Interviewer: An asparagine on a helix of the target, a DUF4286 domain-containing protein from Legionella, meets both CDR1 and CDR3 of our starting nanobody.

The target is: MIVYEVNLEVNETIFKEYINWLKPHINELLAIEGFIKADLLFDRFNETKEVRKITVAYYLTDYAAYDNYVNNYAAKLREDALRRFNGQFNSSRRVLELEGTYSL

The starting nanobody is: EVQLVESGGGLVQPGGSLRLSCAASGFTLESSDIIGWVRRAPGKGEELVARLAIGLGATYYADSVKGRFTISADISKNTAYLQMNSLRVEDTAVYYCARIWLIGRTHFKVDIWGQGTLVTVSS

The two are predicted to dock like this:
């Protein structure tokens, strides 16, 4: 199982509009084969009054699912964000292999 | 008023075909929308038959209908479709169009329900 993290720094002035755009965007990605679920996470302990920090963690079946996303879908979806919000957010990404899940 | 309106249901013999339509009214279908067809048969729960991410073209079909049913949409007509081929008696149900919100691979919430259209497969 693969965890694809998108870490976002979003200007406070457009944050509400960004979230309203982001939620349908997350839903679109979940329709792609090999996407399992996503968590929308607010980093409330490290935000400032000017910048909100959030993470979307996507869970995928394997690296082949991630490669399919990158090769066939990622550019379209990233371009839409840039067209709408360019200059008002920053993003960083990492791809992690889920080694284990621990719960009570 | 935000609505999804189904049409195209009816009585058909086993092996026959029907095409269901789902017209959006009071809102415009967008590329980010996910449309699903959900069916309810007597004595059975809800079954997600098919779903489509309109802009991406990504689809899902239940194993019970895979290869026989095809979901599509035409944004210019503000309408989604379910083409149903090789119909079986077991396909008899009320079919609902829905705008859905995915919360997992097989789990979803319905944002907007249609009224339903009856499909009866009987000789």
């Amino acid at each position: 199982m693969i965890v694809y993290e998108v870490n976002l720094e979003v200007n406070e002035t457009i944050f509400k509009e960004y979230i309203n755009w982001l939620k349908p965007h997350i839903n679109e990605l979940l329709a792609i084969e090999g996407f399992i679920k996503a968590d929308l996470l607010f980093d409330r302990f490290n935000e400032t009054k000017e910048v909100r920090k959030i993470t979307v963690a996507y869970y995928l079946t394997d690296y082949a699912a991630y490669d399919n996303y990158v090769n066939n879908y990622a550019a379209k979806l990233r371009e839409d964000a840039l067209r709408r919000f360019n200059g008002q957010f920053n993003s960083s990404r990492r791809v992690l292999e889920l080694e284990g899940t621990y719960s009570l | 008023e935000v609505q999804l309106v189904e049409s195209g249901g009816g009585l058909v013999q086993p092996g026959g075909s029907l095409r269901l339509s789902c017209a959006a009214s009071g809102f415009t279908l967008e590329s980010s929308d996910i449309i699903g067809w959900v069916r309810r048969a007597p004595g059975k729960g809800e079954e997600l038959v098919a779903r489509l991410a309109i802009g991406l073209g990504a689809t899902y079909y239940a194993d019970s209908v895979k290869g026989r049913f095809t979901i599509s949409a035409d944004i210019s007509k503000n309408t989604a479709y379910l083409q149903m081929n090789s119909l079986r008696v077991e396909d008899t149900a009320v079919y609902y169009c829905a705008r859905i919100w995915l919360i997992g691979r097989t789990h979803f919430k319905v944002d907007i329900w249609g009224q339903g259209t009856l499909v009866t497969v009987s000789s």

How do they fit together?

Designer: Every structure and binding outcome here is computed, and none is measured. Numbering runs sequentially along each chain, with no antibody scheme. That asparagine is target N27, contacted by binder I34, W101 and L102. Nearby, binder L56 in CDR2 rests on target E28, I32 and Y73.

Interviewer: What is the verdict on the binder edit L102F?

Designer: Neutral, as predicted. Phenylalanine in CDR3 keeps leucine's backbone hydrogen bond to target N27 and its packing against target L30 and A31. Extra contact with N27 brings no clear gain, so the starting design remains the current lead.

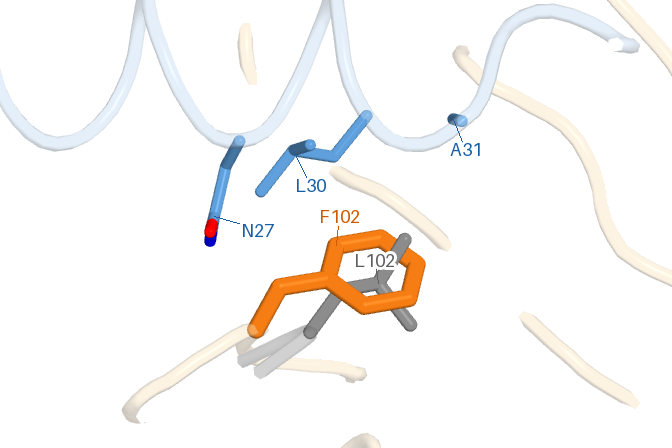
L102F beside target N27, L30 and A31, with the old side chain gray, the new one orange and target residues blue. Dashes in these pictures mark polar contacts in a single prediction; the discussion ignores those that don't recur across predictions.

Interviewer: Does the L102Y mutant retain less affinity than the current lead?

Designer: Yes, it is predicted to retain less, and its placement is uncertain. Tyrosine is phenylalanine plus a hydroxyl, so that polar group may suit the nonpolar target L30 and A31 poorly.

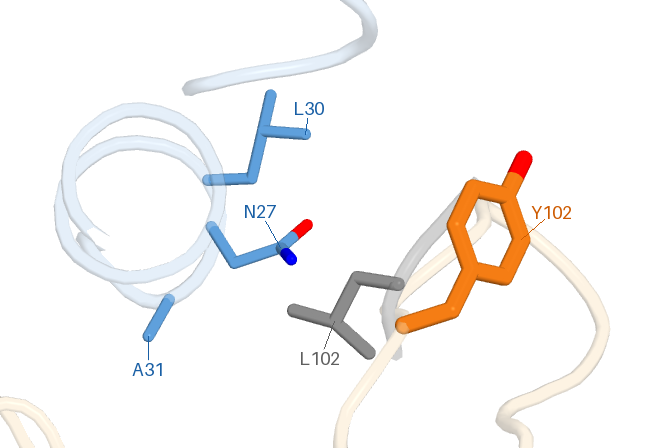
L102Y with target N27, L30 and A31.

Interviewer: Describe how S31K+I34L+A53I+W101S binds.

Designer: Far more weakly, by prediction, with no reliable pose. Serine cannot cover target K23, P24 and N27 as binder W101 does, which is a plausible cause, but the other edits also sit at or beside the interface and may share the blame.

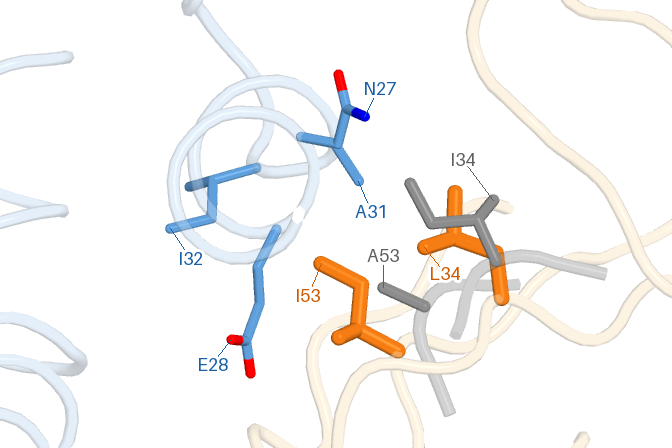
A53I and I34L with target N27, E28, A31 and I32.

Interviewer: Would S32T+R51E+L56K+W101V help or hurt?

Designer: Hurt badly, the prediction says, leaving no trustworthy arrangement. The mutant loses the tryptophan and puts a charge where binder L56 meets target I32 and Y73. Either could be costly, but neither is isolated.

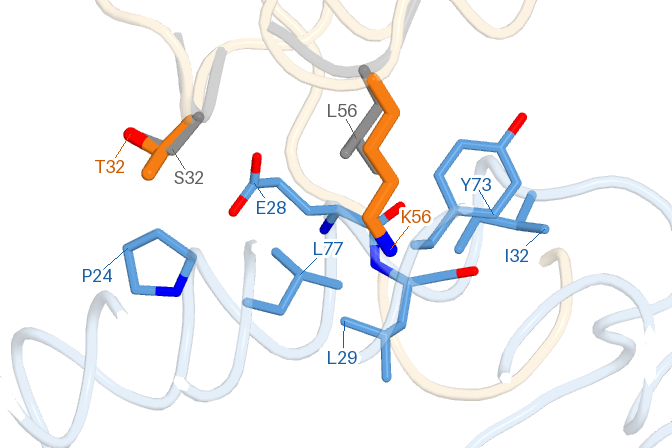
L56K and S32T laid onto the earlier design's pose, with target P24, E28, L29, I32, Y73 and L77.

Interviewer: I wonder whether G55R makes this a weaker binder.

Designer: Not weaker; predicted stronger, in fact. The CDR2 glycine has no stable contact, whereas arginine forms salt bridges with target E28 and D80, plus packing and a backbone hydrogen bond with target K76. Pairing with those acids seems to outweigh the nearby positive charge of target R84. G55R is carried forward.

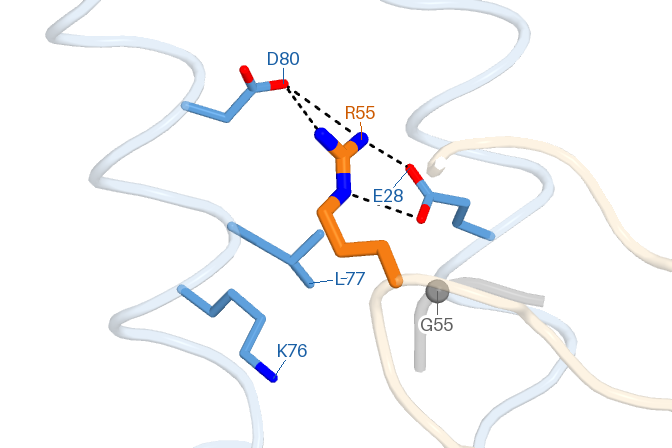
G55R with target E28, K76, L77 and D80.

Interviewer: Your verdict on I34V?

Designer: Beneficial in the prediction, so it joins the current lead. Valine in CDR1 still lies against target N27, and binder I100 gains a backbone hydrogen bond to that residue, though binder A58 loses contact with target I32. The smaller side chain may let CDR3 settle closer.

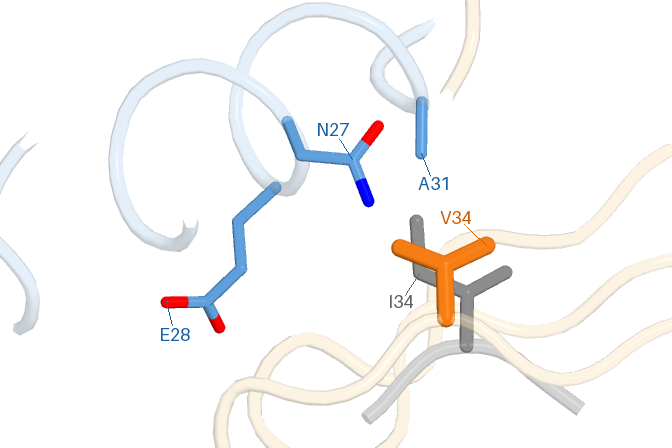
I34V with target N27, E28 and A31.

Interviewer: Does R55E retain less affinity?

Designer: Yes, far less predicted affinity, and no dependable pose. Glutamate replaces the arginine that bridges target E28 and D80, presumably turning attraction into repulsion.

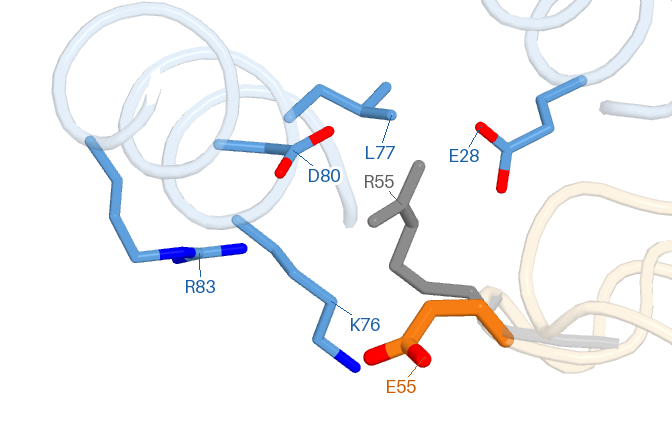
R55E with target E28, K76, L77, D80 and R83.

Interviewer: How does L29I bind compared with the current lead?

Designer: About as well, as modelled. Neither side chain at this CDR1 position makes lasting contact with the target, and the edit is not kept.

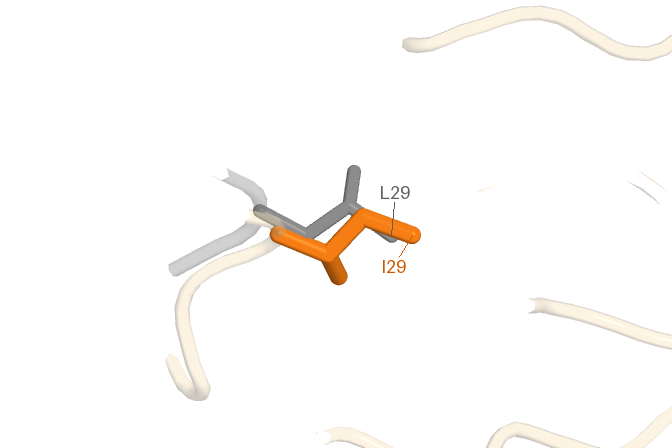
L29I, with no target residue near enough to draw.

Interviewer: Would S32T help or hurt?

Designer: Neither, really, by prediction. Serine and threonine both lean on target E28 from CDR1, and the added methyl group appears to contribute little. The current lead stands.

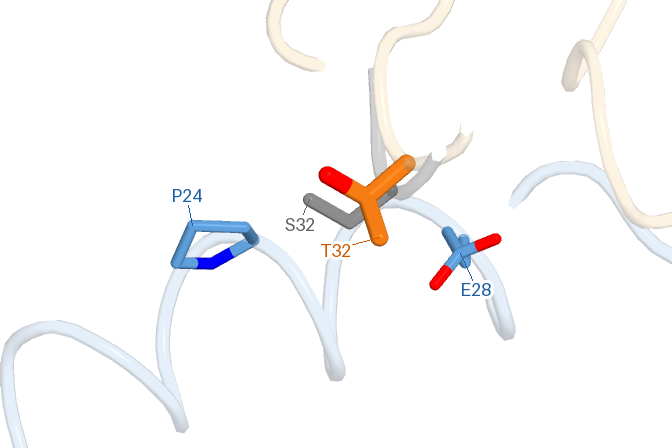
S32T with target P24 and E28.

Interviewer: Might L29I+S32T+I100L+K109Y make it a weaker binder?

Designer: No, it is predicted to be stronger, and this mutant becomes the current lead. The contacts don't explain why. Binder positions 29 and 109 still lack steady contact, T32 stays on target E28, and L100 keeps the backbone bond to target N27. Binder R55 and W101 even lose packing with target K76 and K23, respectively. L29I and S32T are each neutral alone, so the gain may come from the CDR3 edits or from the combination.

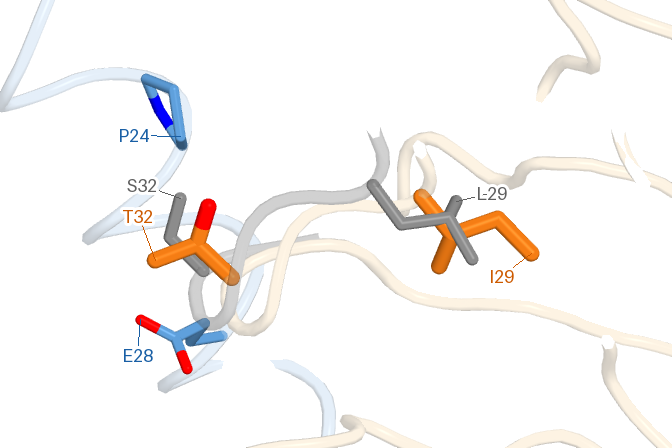
S32T and L29I with target P24 and E28.

Interviewer: And the verdict on L56Y?

Designer: Strongly detrimental to predicted binding. In the current lead, leucine nestles among target E28, I32, Y73 and L77. Tyrosine reaches target K76 but gives up I32, suggesting that its long, polar-tipped ring fits this largely hydrophobic patch badly.

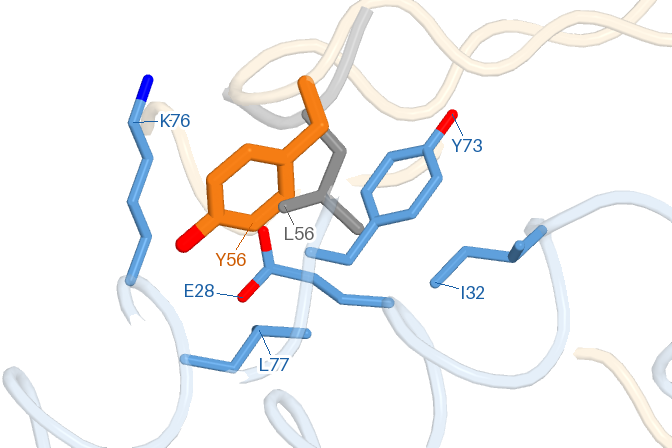
L56Y with target E28, I32, Y73, K76 and L77.

Interviewer: Does T32K retain less affinity?

Designer: No, its computed affinity is about the same. Lysine trades threonine's contact with target E28 for one with target P24 and forms no salt bridge, so a nearby acid does not guarantee a pairing. Threonine stays.

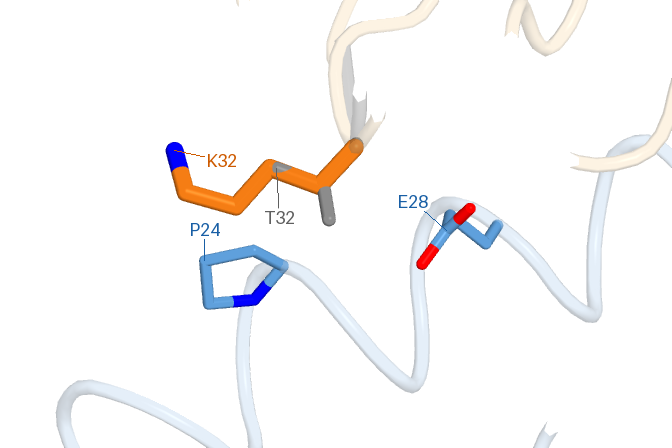
T32K with target P24 and E28.

Interviewer: Describe how S31R+R55I+L56I+L102M binds.

Designer: Much more weakly than the current lead, as modelled. Binder I55 touches target E28 and D80 but cannot form arginine's salt bridges. Binder I56 still meets the hydrophobic patch, M102 keeps leucine's contacts, and R31 finds no steady partner. The lost charge pairing is a likely contributor, though these edits cannot be separated.

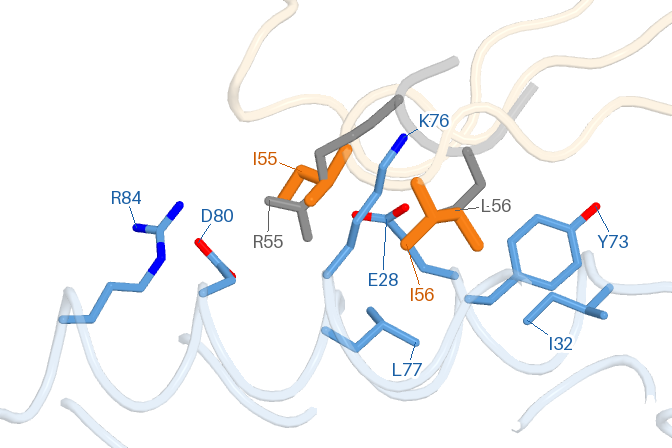
L56I and R55I with target E28, I32, Y73, K76, L77, D80 and R84.

Interviewer: Would L102V help or hurt the interaction?

Designer: Hurt, according to the prediction. Valine keeps leucine's contacts with target N27, L30 and A31, but binder R51 loses the hydrogen bond it makes to the A31 backbone in the current lead. Perhaps the shorter, beta-branched side chain shifts how the loops sit.

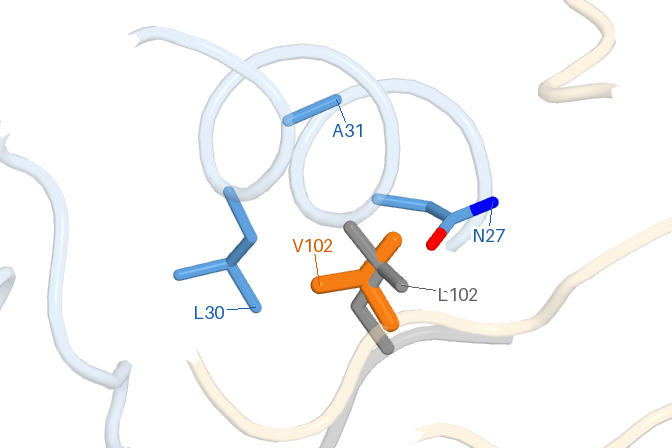
L102V with target N27, L30 and A31.

Interviewer: Can you tell me whether T32R weakens binding?

Designer: It is predicted to be roughly equivalent. Arginine keeps the contact with target E28, adds target W21 and P24, and hydrogen-bonds to the W21 backbone. It also approaches target R84, whose like charge may cancel those gains. The edit is not kept.

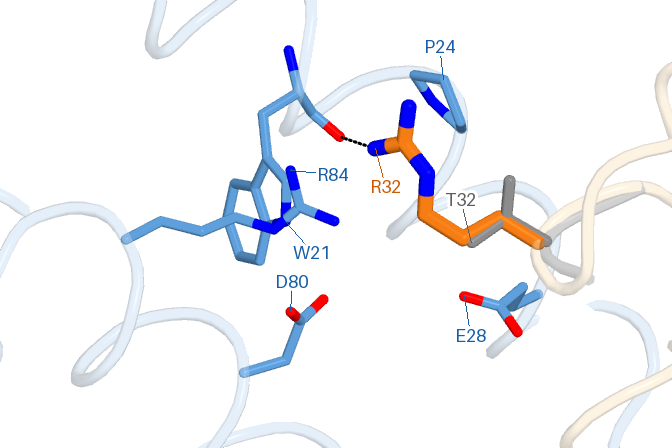
T32R with target W21, P24, E28, D80 and R84.

Interviewer: Verdict on S31F+R51K+L56V+L100V?

Designer: Very detrimental, as computed. Binder V56 holds target Y73 and L77 but loses E28 and I32, while binder K51 touches target A31 without arginine's hydrogen bond. Contacts at binder positions 31 and 100 are unchanged. Shorter reach in CDR2 may be responsible, but no single edit is isolated.

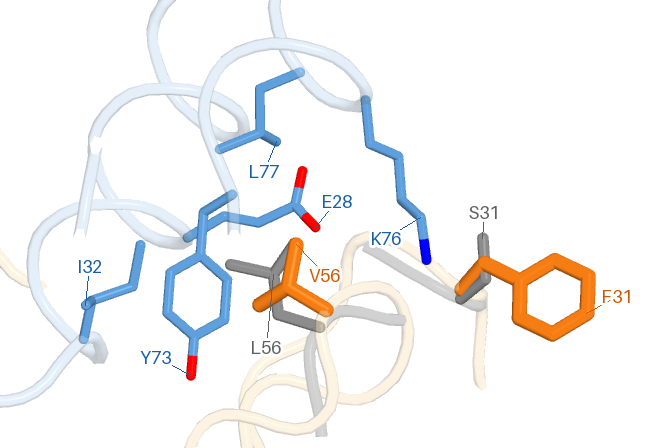
L56V and S31F with target E28, I32, Y73, K76 and L77.

Interviewer: Does A58I retain less affinity than the current lead?

Designer: No, it is expected to retain about the same. Alanine touches target I32, and isoleucine adds target A31 and Y73. However, binder L56 loses target L77, binder V34 loses target N27, and binder R51 loses its hydrogen bond. The extra bulk seems to trade one set of contacts for another, and alanine stays.

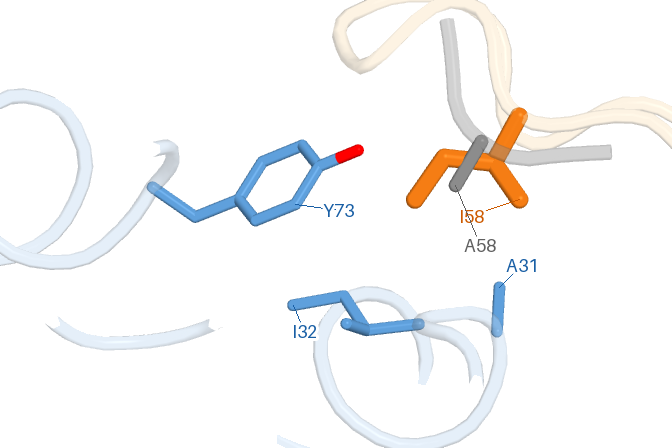
A58I with target A31, I32 and Y73.

Interviewer: Would T32L+V34A+L56E+R105N help or hurt?

Designer: Hurt greatly, by prediction, and the pose is unresolved. Glutamate would bring a charge to leucine's hydrophobic patch, and alanine would offer target N27 less surface than valine does. Both are inferences, since the edits come together.

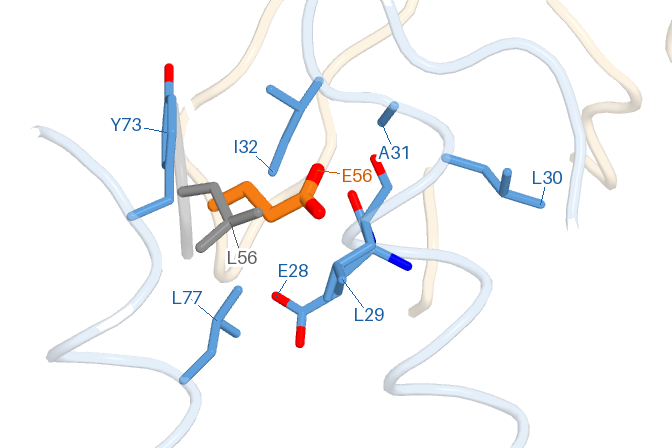
L56E laid onto the earlier design's pose, with target E28, L29, L30, A31, I32, Y73 and L77.

Interviewer: I wonder if L56N makes it a weaker binder.

Designer: Yes, far weaker in the prediction, with no reliable placement. Asparagine is close to leucine in size but polar, which suggests that target I32, Y73 and L77 need a nonpolar partner as well as a good fit.

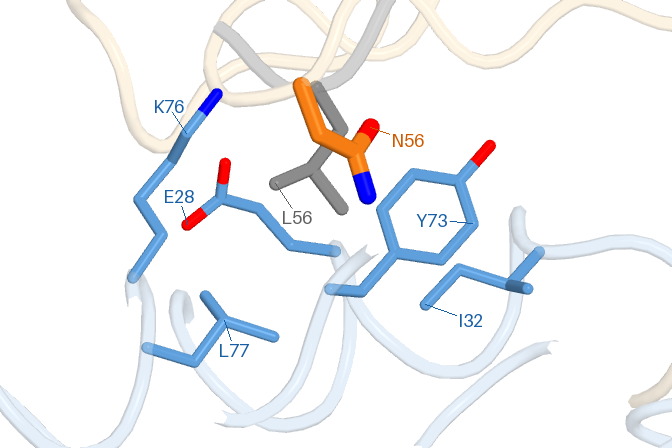
L56N laid onto the earlier design's pose, with target E28, I32, Y73, K76 and L77.

Interviewer: Which design is best overall?

Designer: The one carrying L29I+S32T+I34V+G55R+I100L+K109Y. It is predicted to bind far better than the start, with a confidently modelled interface.

Its sequence is: EVQLVESGGGLVQPGGSLRLSCAASGFTIESTDVIGWVRRAPGKGEELVARLAIRLGATYYADSVKGRFTISADISKNTAYLQMNSLRVEDTAVYYCARLWLIGRTHFYVDIWGQGTLVTVSS

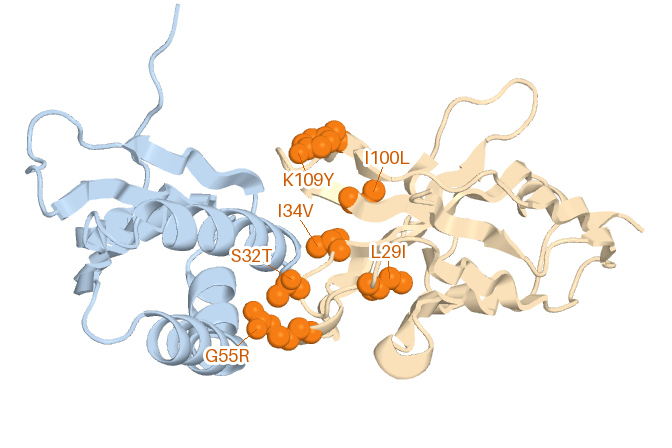
The final complex, with the target pale blue, the binder pale orange and side chains that differ from the start as orange spheres.

Interviewer: So what does this target want from a binder?

Designer: In CDR2, the predictions favor arginine at 55 to pair with target E28 and D80, and leucine at 56 to fit against target I32, Y73 and L77. Binder R51 adds a hydrogen bond to the backbone of target A31.

Around target N27, they favor a compact valine at binder position 34, backbone hydrogen bonds from 100 and 102, and leucine or phenylalanine at 102 to cover target L30 and A31. Binder W101 looks worth keeping, although it is only ever replaced alongside other edits. Binder position 32 accepts serine, threonine, lysine or arginine, and 58 tolerates isoleucine.

The predictions argue against an acid at binder position 55, tyrosine or valine at 102, and polar or oversized side chains at 56, where every mutant lacking leucine fares far worse.